The site on this YbjN domain-containing protein from Mycobacteriaceae posed a problem of mixed chemistry. Acidic and basic side chains lay among nonpolar ones, so a binder had to cover greasy surface without burying charges that lacked a partner. All structures and binding effects here were predicted by a model, and experiments might show otherwise.

Target sequence: MATLADRLAAVLAEVLAVDSEPDGALTVRHDGTLASLRVVPIADDLELVSLTQILGWDLPLTMTLRQRAAEQADLSQLGTVTLVEKDAESADAMLRYNFPGTGLTDDALRTLVLLVLAKGVDIRGVLTG

The starting binder, a 121-residue nanobody with no reliably predicted binding pose, was: QVQLVESGGGLVQAGGSLRLSCAASGFTISDSVLHWYRQAPGKEREWVAAIFGSRGSTHYADSVKGRFTISRDNAKNTVYLQMNSLKPEDTAVYYCNVYGLGGGDEEGNYWGQGTQVTVSS

A model of the two together, with the target as the first chain:
Amino acid sequence: MATLADRLAAVLAEVLAVDSEPDGALTVRHDGTLASLRVVPIADDLELVSLTQILGWDLPLTMTLRQRAAEQADLSQLGTVTLVEKDAESADAMLRYNFPGTGLTDDALRTLVLLVLAKGVDIRGVLTG
Amino acid sequence: QVQLVESGGGLVQAGGSLRLSCAASGFTISDSVLHWYRQAPGKEREWVAAIFGSRGSTHYADSVKGRFTISRDNAKNTVYLQMNSLKPEDTAVYYCNVYGLGGGDEEGNYWGQGTQVTVSS
């Protein structure tokens, strides 16, 4: 009878520092990045895990940053790299990945989240290096 | 409907302190990226500070490090900026900015109306 949200929190707590937020989201820390995971019901028996990983805060919005983000977005198979442009000179960078979670085993949930977070760390290195 | 209301601005002498608040309604700030920005007359808007997560990873512009502290109170759905050792160059309208991290009804990029801070020499 464990919910997907309970399963997700439990399996990630085995391998990551996890904070449970009052609204049900999970905040995780991985290798210098922060991510939010949330369970989103989209149909009566289908729930998504929505993952957003902050890759960088208020990065200088240069031509180099735009080019690297676009290249990483083209290459990524586990998530979408985006820049949230806040003004002409700054953006936050993030990795977003949504996947159906209801049918996954605990091992698959753990493995997939860890793979995505590791990819985000690599992408952060490209965007900020 | 989403609203952000800043308060706590005013006139203060150099060396003084103010605490700004940004109260949110229509969404929950606990899973949001929160920023403070400021804009002095005739200048471009300048980022000041950011916070994410309930235990908070905080980041500051070099010009305010050690003097300003961003914080949040999830029970009050409010983000704060404690400003100490204020200087005349801190004079500006201060804006809060919030965006959600996707995957829910709280997506979007929202700005408050601003609160004036004036630091006299």

Residues were numbered sequentially along each chain, without an antibody numbering scheme.

The first mutant had asparagine in place of Asp31 in CDR1, and computed binding went up. A defined pose emerged, with Asn31 resting on target Ala25 and hydrogen bonding to target Ser36. Removing a negative charge may have eased the approach to this acidic end of the site. The mutant became the running best.

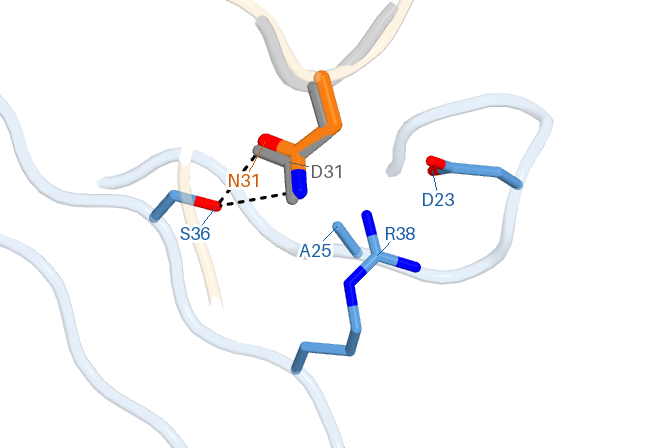
Asparagine in place of Asp31 near target Asp23, Ala25, Ser36 and Arg38, with the old side chain gray, the new one orange and target residues blue. Dashes in these pictures mark polar contacts in a single prediction; the text goes by what most predictions agree on, which may be fewer bonds.

Histidine in place of Gly53 (CDR2), tryptophan in place of Asn97 and aspartate in place of Glu106 (both CDR3) were together computed to be favorable. Gly53 had only grazed the target, whereas His53 lay against target Glu21 and Ala25 and hydrogen bonded to Ser36. Trp97 turned a faint contact with target Lys86 into packing across Val84, Glu85 and Lys86. Position 106 had no lasting contact either way. The rings plausibly filled vacant space, and all three mutations were kept.

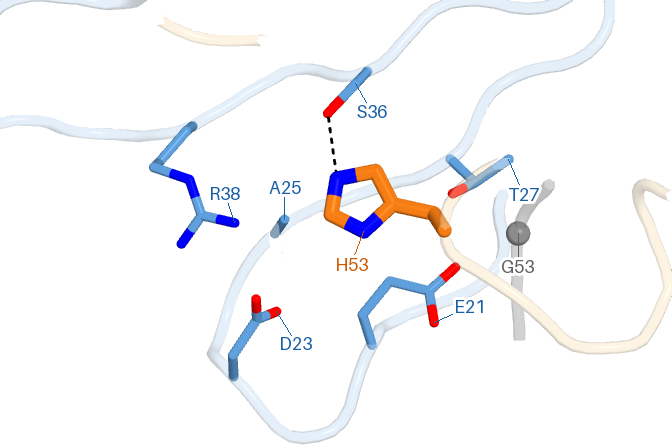
Histidine in place of Gly53, with target Glu21, Asp23, Ala25, Thr27, Ser36 and Arg38.

With aspartate in place of Asn31, glycine in place of His53 and asparagine in place of Trp97, computed binding went down sharply. These reversions gave up the packing of both rings. Asp31 formed a salt bridge with target Arg38, where Asn31 had by then been hydrogen bonding, but also sat near the like charge of target Asp23. The running best stood.

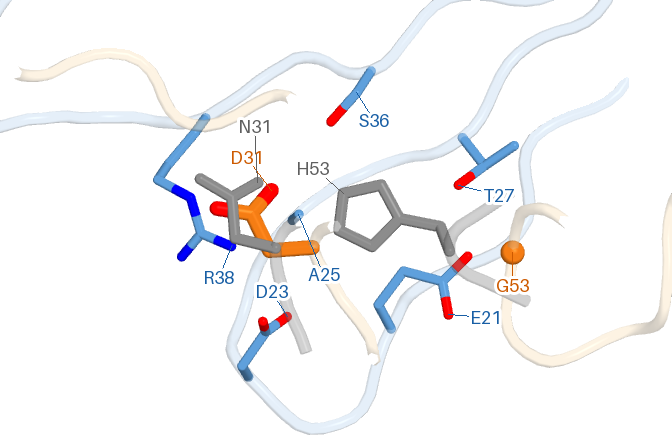
Aspartate in place of Asn31 and glycine in place of His53, with target Glu21, Asp23, Ala25, Thr27, Ser36 and Arg38.

Alanine in place of Leu101 with serine in place of Asn109, both in CDR3, was computed to be strongly unfavorable. Leu101 had met target Thr52 through both packing and a backbone hydrogen bond, while Asn109 had only brushed the target. The discarded mutant had no reliable pose, perhaps because alanine covered too little surface.

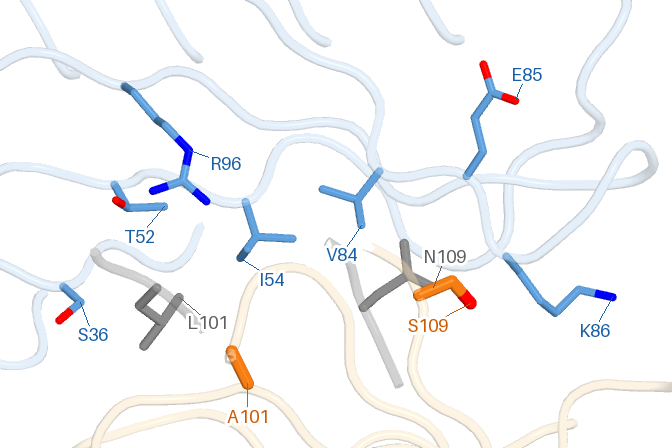
Alanine in place of Leu101 and serine in place of Asn109, overlaid on the earlier pose with target Ser36, Thr52, Ile54, Val84, Glu85, Lys86 and Arg96.

Computed binding also went far down with methionine in place of Val33 (CDR1) and phenylalanine in place of Tyr99 (CDR3). Val33 had leaned on target Trp57, and Tyr99 had covered target Val84, Asp92 and Met94 while hydrogen bonding to Asp92. The missing hydroxyl or the longer methionine could each explain why the pose became uncertain. Neither was kept.

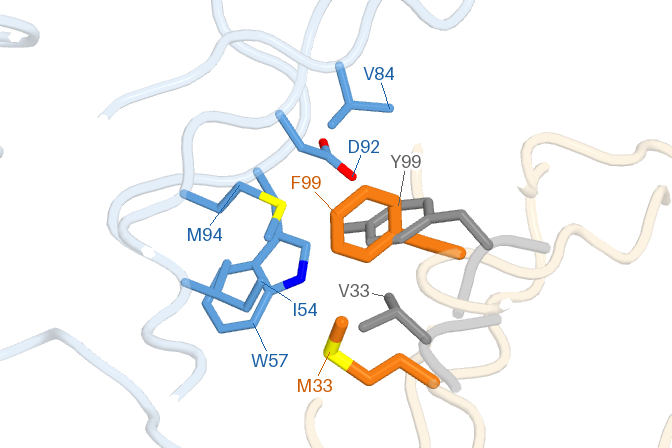
Phenylalanine in place of Tyr99 and methionine in place of Val33, with target Ile54, Trp57, Val84, Asp92 and Met94.

A mutant with tyrosine in place of Phe52 (CDR2) and glutamine in place of Trp97 was computed to be highly unfavorable. Phe52 had occupied a largely nonpolar patch including target Leu34, Ala35, Ile54 and Trp57. A hydroxyl there may have been costly to bury, and glutamine lacked the broad face of Trp97. No dependable pose remained, and the mutant was dropped.

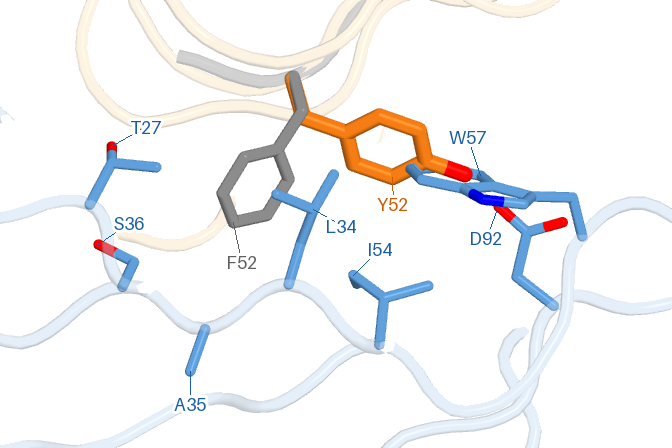
Tyrosine in place of Phe52, overlaid on the earlier pose with target Thr27, Leu34, Ala35, Ser36, Ile54, Trp57 and Asp92.

Asparagine in place of Ser30 (CDR1), valine in place of Leu101 and lysine in place of Gly102 (CDR3) sent computed binding steeply down. Ser30 had skimmed target Asp23, and Gly102 target Arg96. Lysine may have been repelled by that arginine, or valine may have fitted target Thr52 poorly, but there was no trustworthy pose to judge from. None was retained.

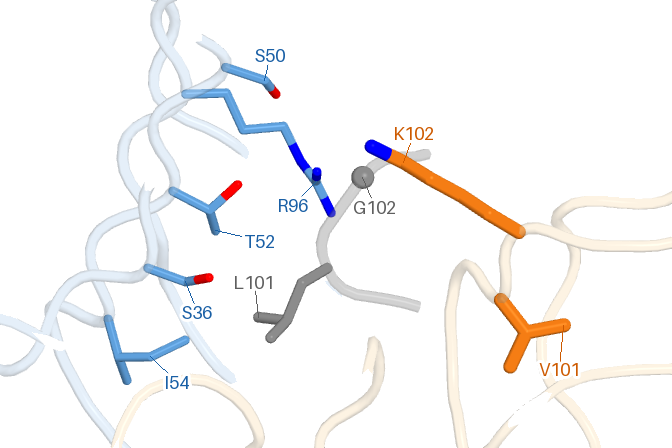
Valine in place of Leu101 and lysine in place of Gly102, overlaid on the earlier pose with target Ser36, Ser50, Thr52, Ile54 and Arg96.

Arginine in place of Tyr99, alone, was computed to be very unfavorable. The pose could no longer be placed. Although arginine could in principle pair with target Asp92, it probably made a poor substitute for a ring over target Val84 and Met94. Tyr99 stayed.

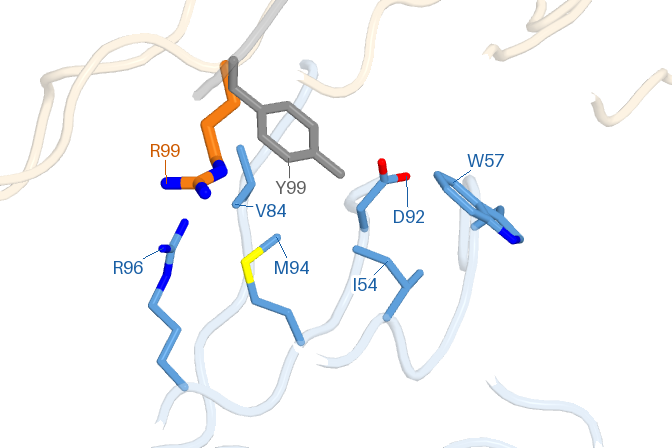
Arginine in place of Tyr99, overlaid on the earlier pose with target Ile54, Trp57, Val84, Asp92, Met94 and Arg96.

With valine in place of His59 in CDR2, computed binding went up. Histidine had touched target Leu34 and Trp57, and valine touched only Trp57. A compact nonpolar group may have suited the indole better, though the contacts alone did not explain the gain. This became the running best.

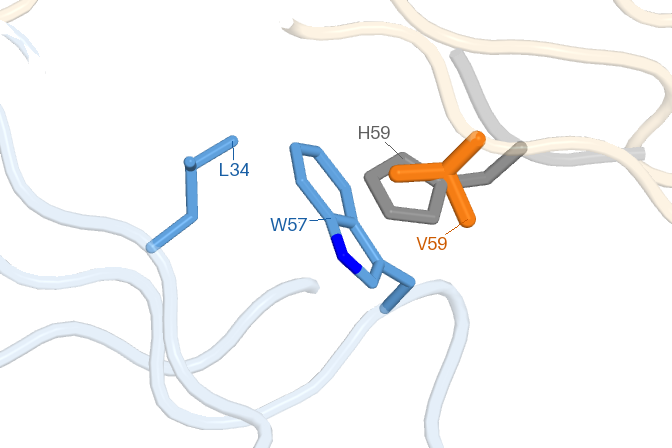
Valine in place of His59, with target Leu34 and Trp57.

Proline in place of binder Leu34 (CDR1) plus valine in place of Phe52 was computed to be favorable. Position 34 made no persistent contact in either form. Val52 kept target Leu34, gave up Ala35 and Ile54, and reached Trp57. Binder Ser57 newly met target Leu34, and Leu101 met target Ser36, suggesting that the loops had resettled. Both mutations went forward.

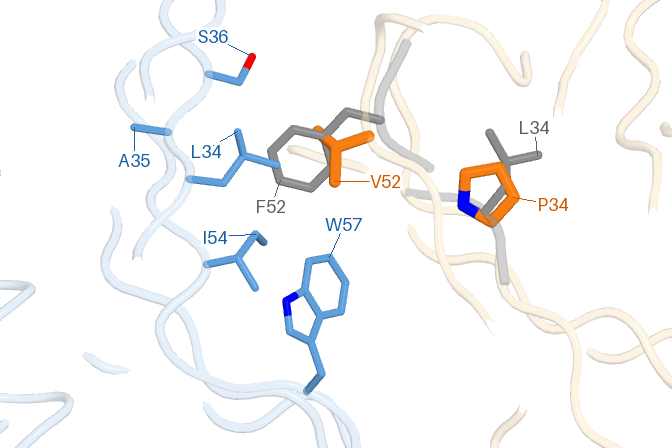
Valine in place of Phe52 and proline in place of binder Leu34, with target Leu34, Ala35, Ser36, Ile54 and Trp57.

Glycine in place of Ser57 (CDR2) and serine in place of Gly102 raised computed binding. Gly57 gave up serine's packing on target Leu34, and Ser102 made only light contacts. Elsewhere, His53 gained packing on target Thr27 and Ser36, and the Arg55 backbone bonded to target Glu21, although Asn31 lost its bond to target Arg38. Glycine may have let CDR2 lie closer. The pair joined the running best.

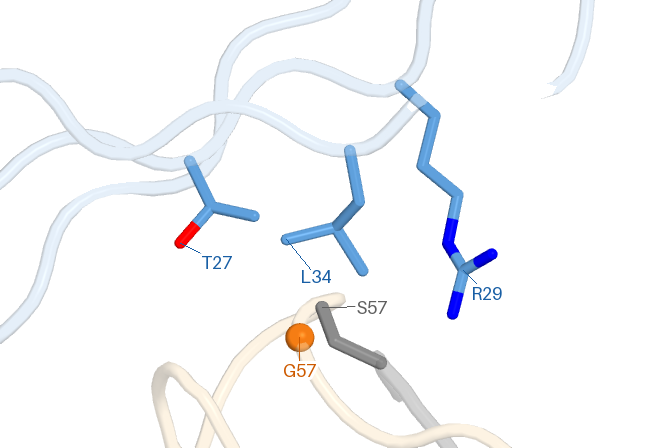
Glycine in place of Ser57, with target Thr27, Arg29 and Leu34.

Computed binding went down with isoleucine in place of Val52, asparagine in place of Gly57 and alanine in place of Val59. Ile52 lost target Trp57, which Ala59 still touched. Asn57 added hydrogen bonds to target Asp19 and Arg29, but the Arg55 backbone lost its bonds to target Glu21 and Thr27. The new bonds apparently did not repay the losses, and the mutant was set aside.

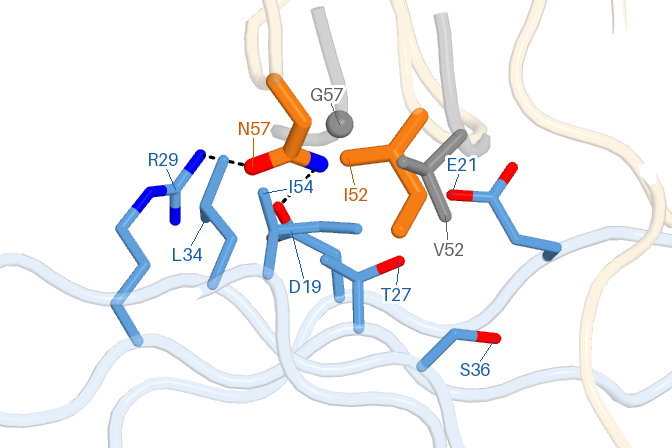
Isoleucine in place of Val52 and asparagine in place of Gly57, with target Asp19, Glu21, Thr27, Arg29, Leu34, Ser36 and Ile54.

Alanine in place of Val52 with histidine in place of Leu101 was computed to be severely unfavorable. Val52 had packed against target Leu34 and Trp57, and Leu101 against target Ser36 and Thr52. Shrinking one and making the other polar may have undermined both patches. The pose was indeterminate, and neither mutation was adopted.

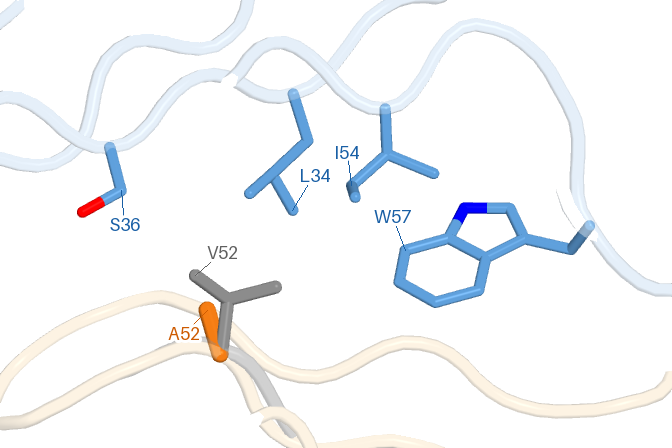
Alanine in place of Val52, overlaid on the earlier pose with target Leu34, Ser36, Ile54 and Trp57.

For phenylalanine in place of Gly56 (CDR2) and serine in place of Tyr99, computed binding went down by a wide margin. Phe56 kept the backbone bond to target Arg29 and added packing on Asp19, Ser20, Glu21 and Thr27. Ser99, however, lost target Asp92 and Met94 and scarcely reached Val84. Given the arginine result, losing tyrosine was the likelier cause. The running best was unchanged.

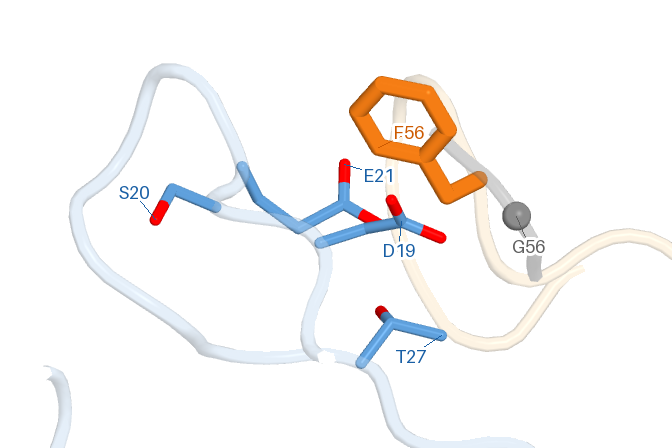
Phenylalanine in place of Gly56, with target Asp19, Ser20, Glu21 and Thr27.

Arginine in place of Asn31 and leucine in place of Val59 were computed to be markedly unfavorable. Arg31 pressed against the like-charged target Arg38, which Asn31 had only grazed. Leu59 still met target Trp57, but framework Trp47 no longer did, and Arg55 lost its backbone bonds to target Glu21 and Thr27. Repulsion or crowding may have been responsible, and both mutations were rejected.

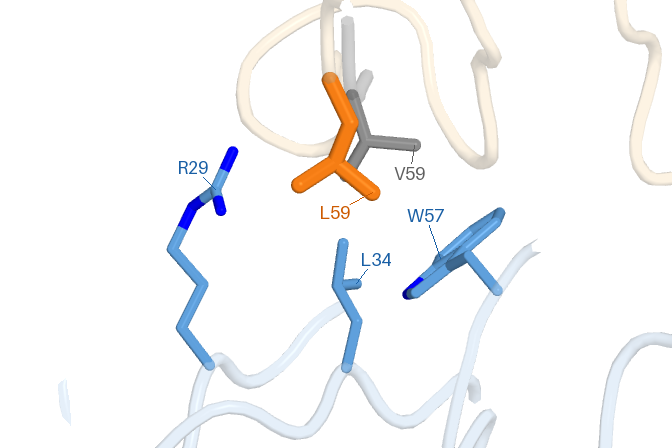
Leucine in place of Val59, with target Arg29, Leu34 and Trp57.

Leucine in place of Ser54 (CDR2) with leucine in place of Gly100 (CDR3) lowered computed binding. Both positions kept their backbone bonds, to target Glu21 and Arg96 respectively, and Leu54 added packing on target Pro22. Yet His53 and Arg55 lost contacts with target Thr27, suggesting that the extra bulk had shifted CDR2. Neither was carried forward.

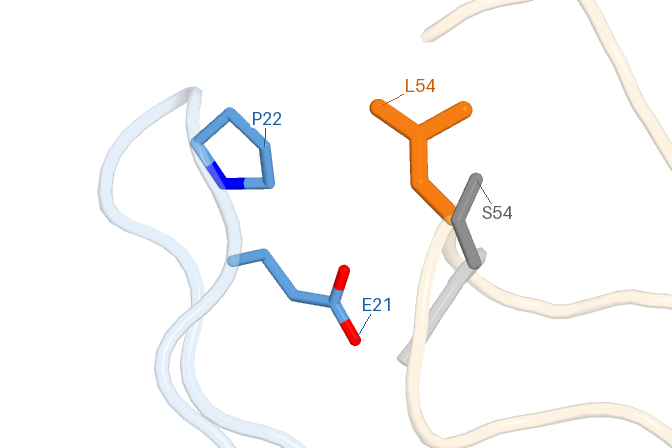
Leucine in place of Ser54, with target Glu21 and Pro22.

The best design overall was thus the running best after Gly57 and Ser102 were introduced. It also carried Asn31, Pro34, Val52, His53, Val59, Trp97 and Asp106. Its computed binding was far above that of the start, and its interface was predicted with confidence.

Final sequence: QVQLVESGGGLVQAGGSLRLSCAASGFTISNSVPHWYRQAPGKEREWVAAIVHSRGGTVYADSVKGRFTISRDNAKNTVYLQMNSLKPEDTAVYYCWVYGLSGGDDEGNYWGQGTQVTVSS

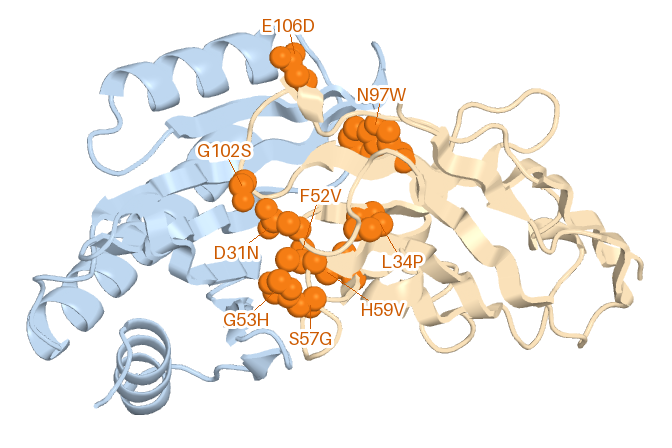
The final complex, with the target pale blue, the binder pale orange and side chains that differ from the start as orange spheres.

The predictions favored surrounding target Trp57 with compact nonpolar side chains, namely binder Val33, Ala50, Val52 and Val59, alongside His35 and Trp47. They favored aromatics on the nearby strands: Tyr99 over target Val84 and Met94 with a hydrogen bond to Asp92, Trp97 along target Val84 to Lys86, and His53 bonded to target Ser36. Leucine was preferred at binder position 101, against target Thr52, and a neutral amide at 31. Small residues at binder positions 54, 56, 57 and 100 accompanied backbone bonds from CDR2 to target Glu21, Thr27 and Arg29, and from CDR3 to target Arg96.

The predictions argued against replacing Tyr99 or Leu101, putting a charge at position 31, or adding bulk that disturbed those backbone bonds. Only the mutations to Asn31, Val59 and Arg99 were tested singly, so the other preferences remained inferences from combined mutants.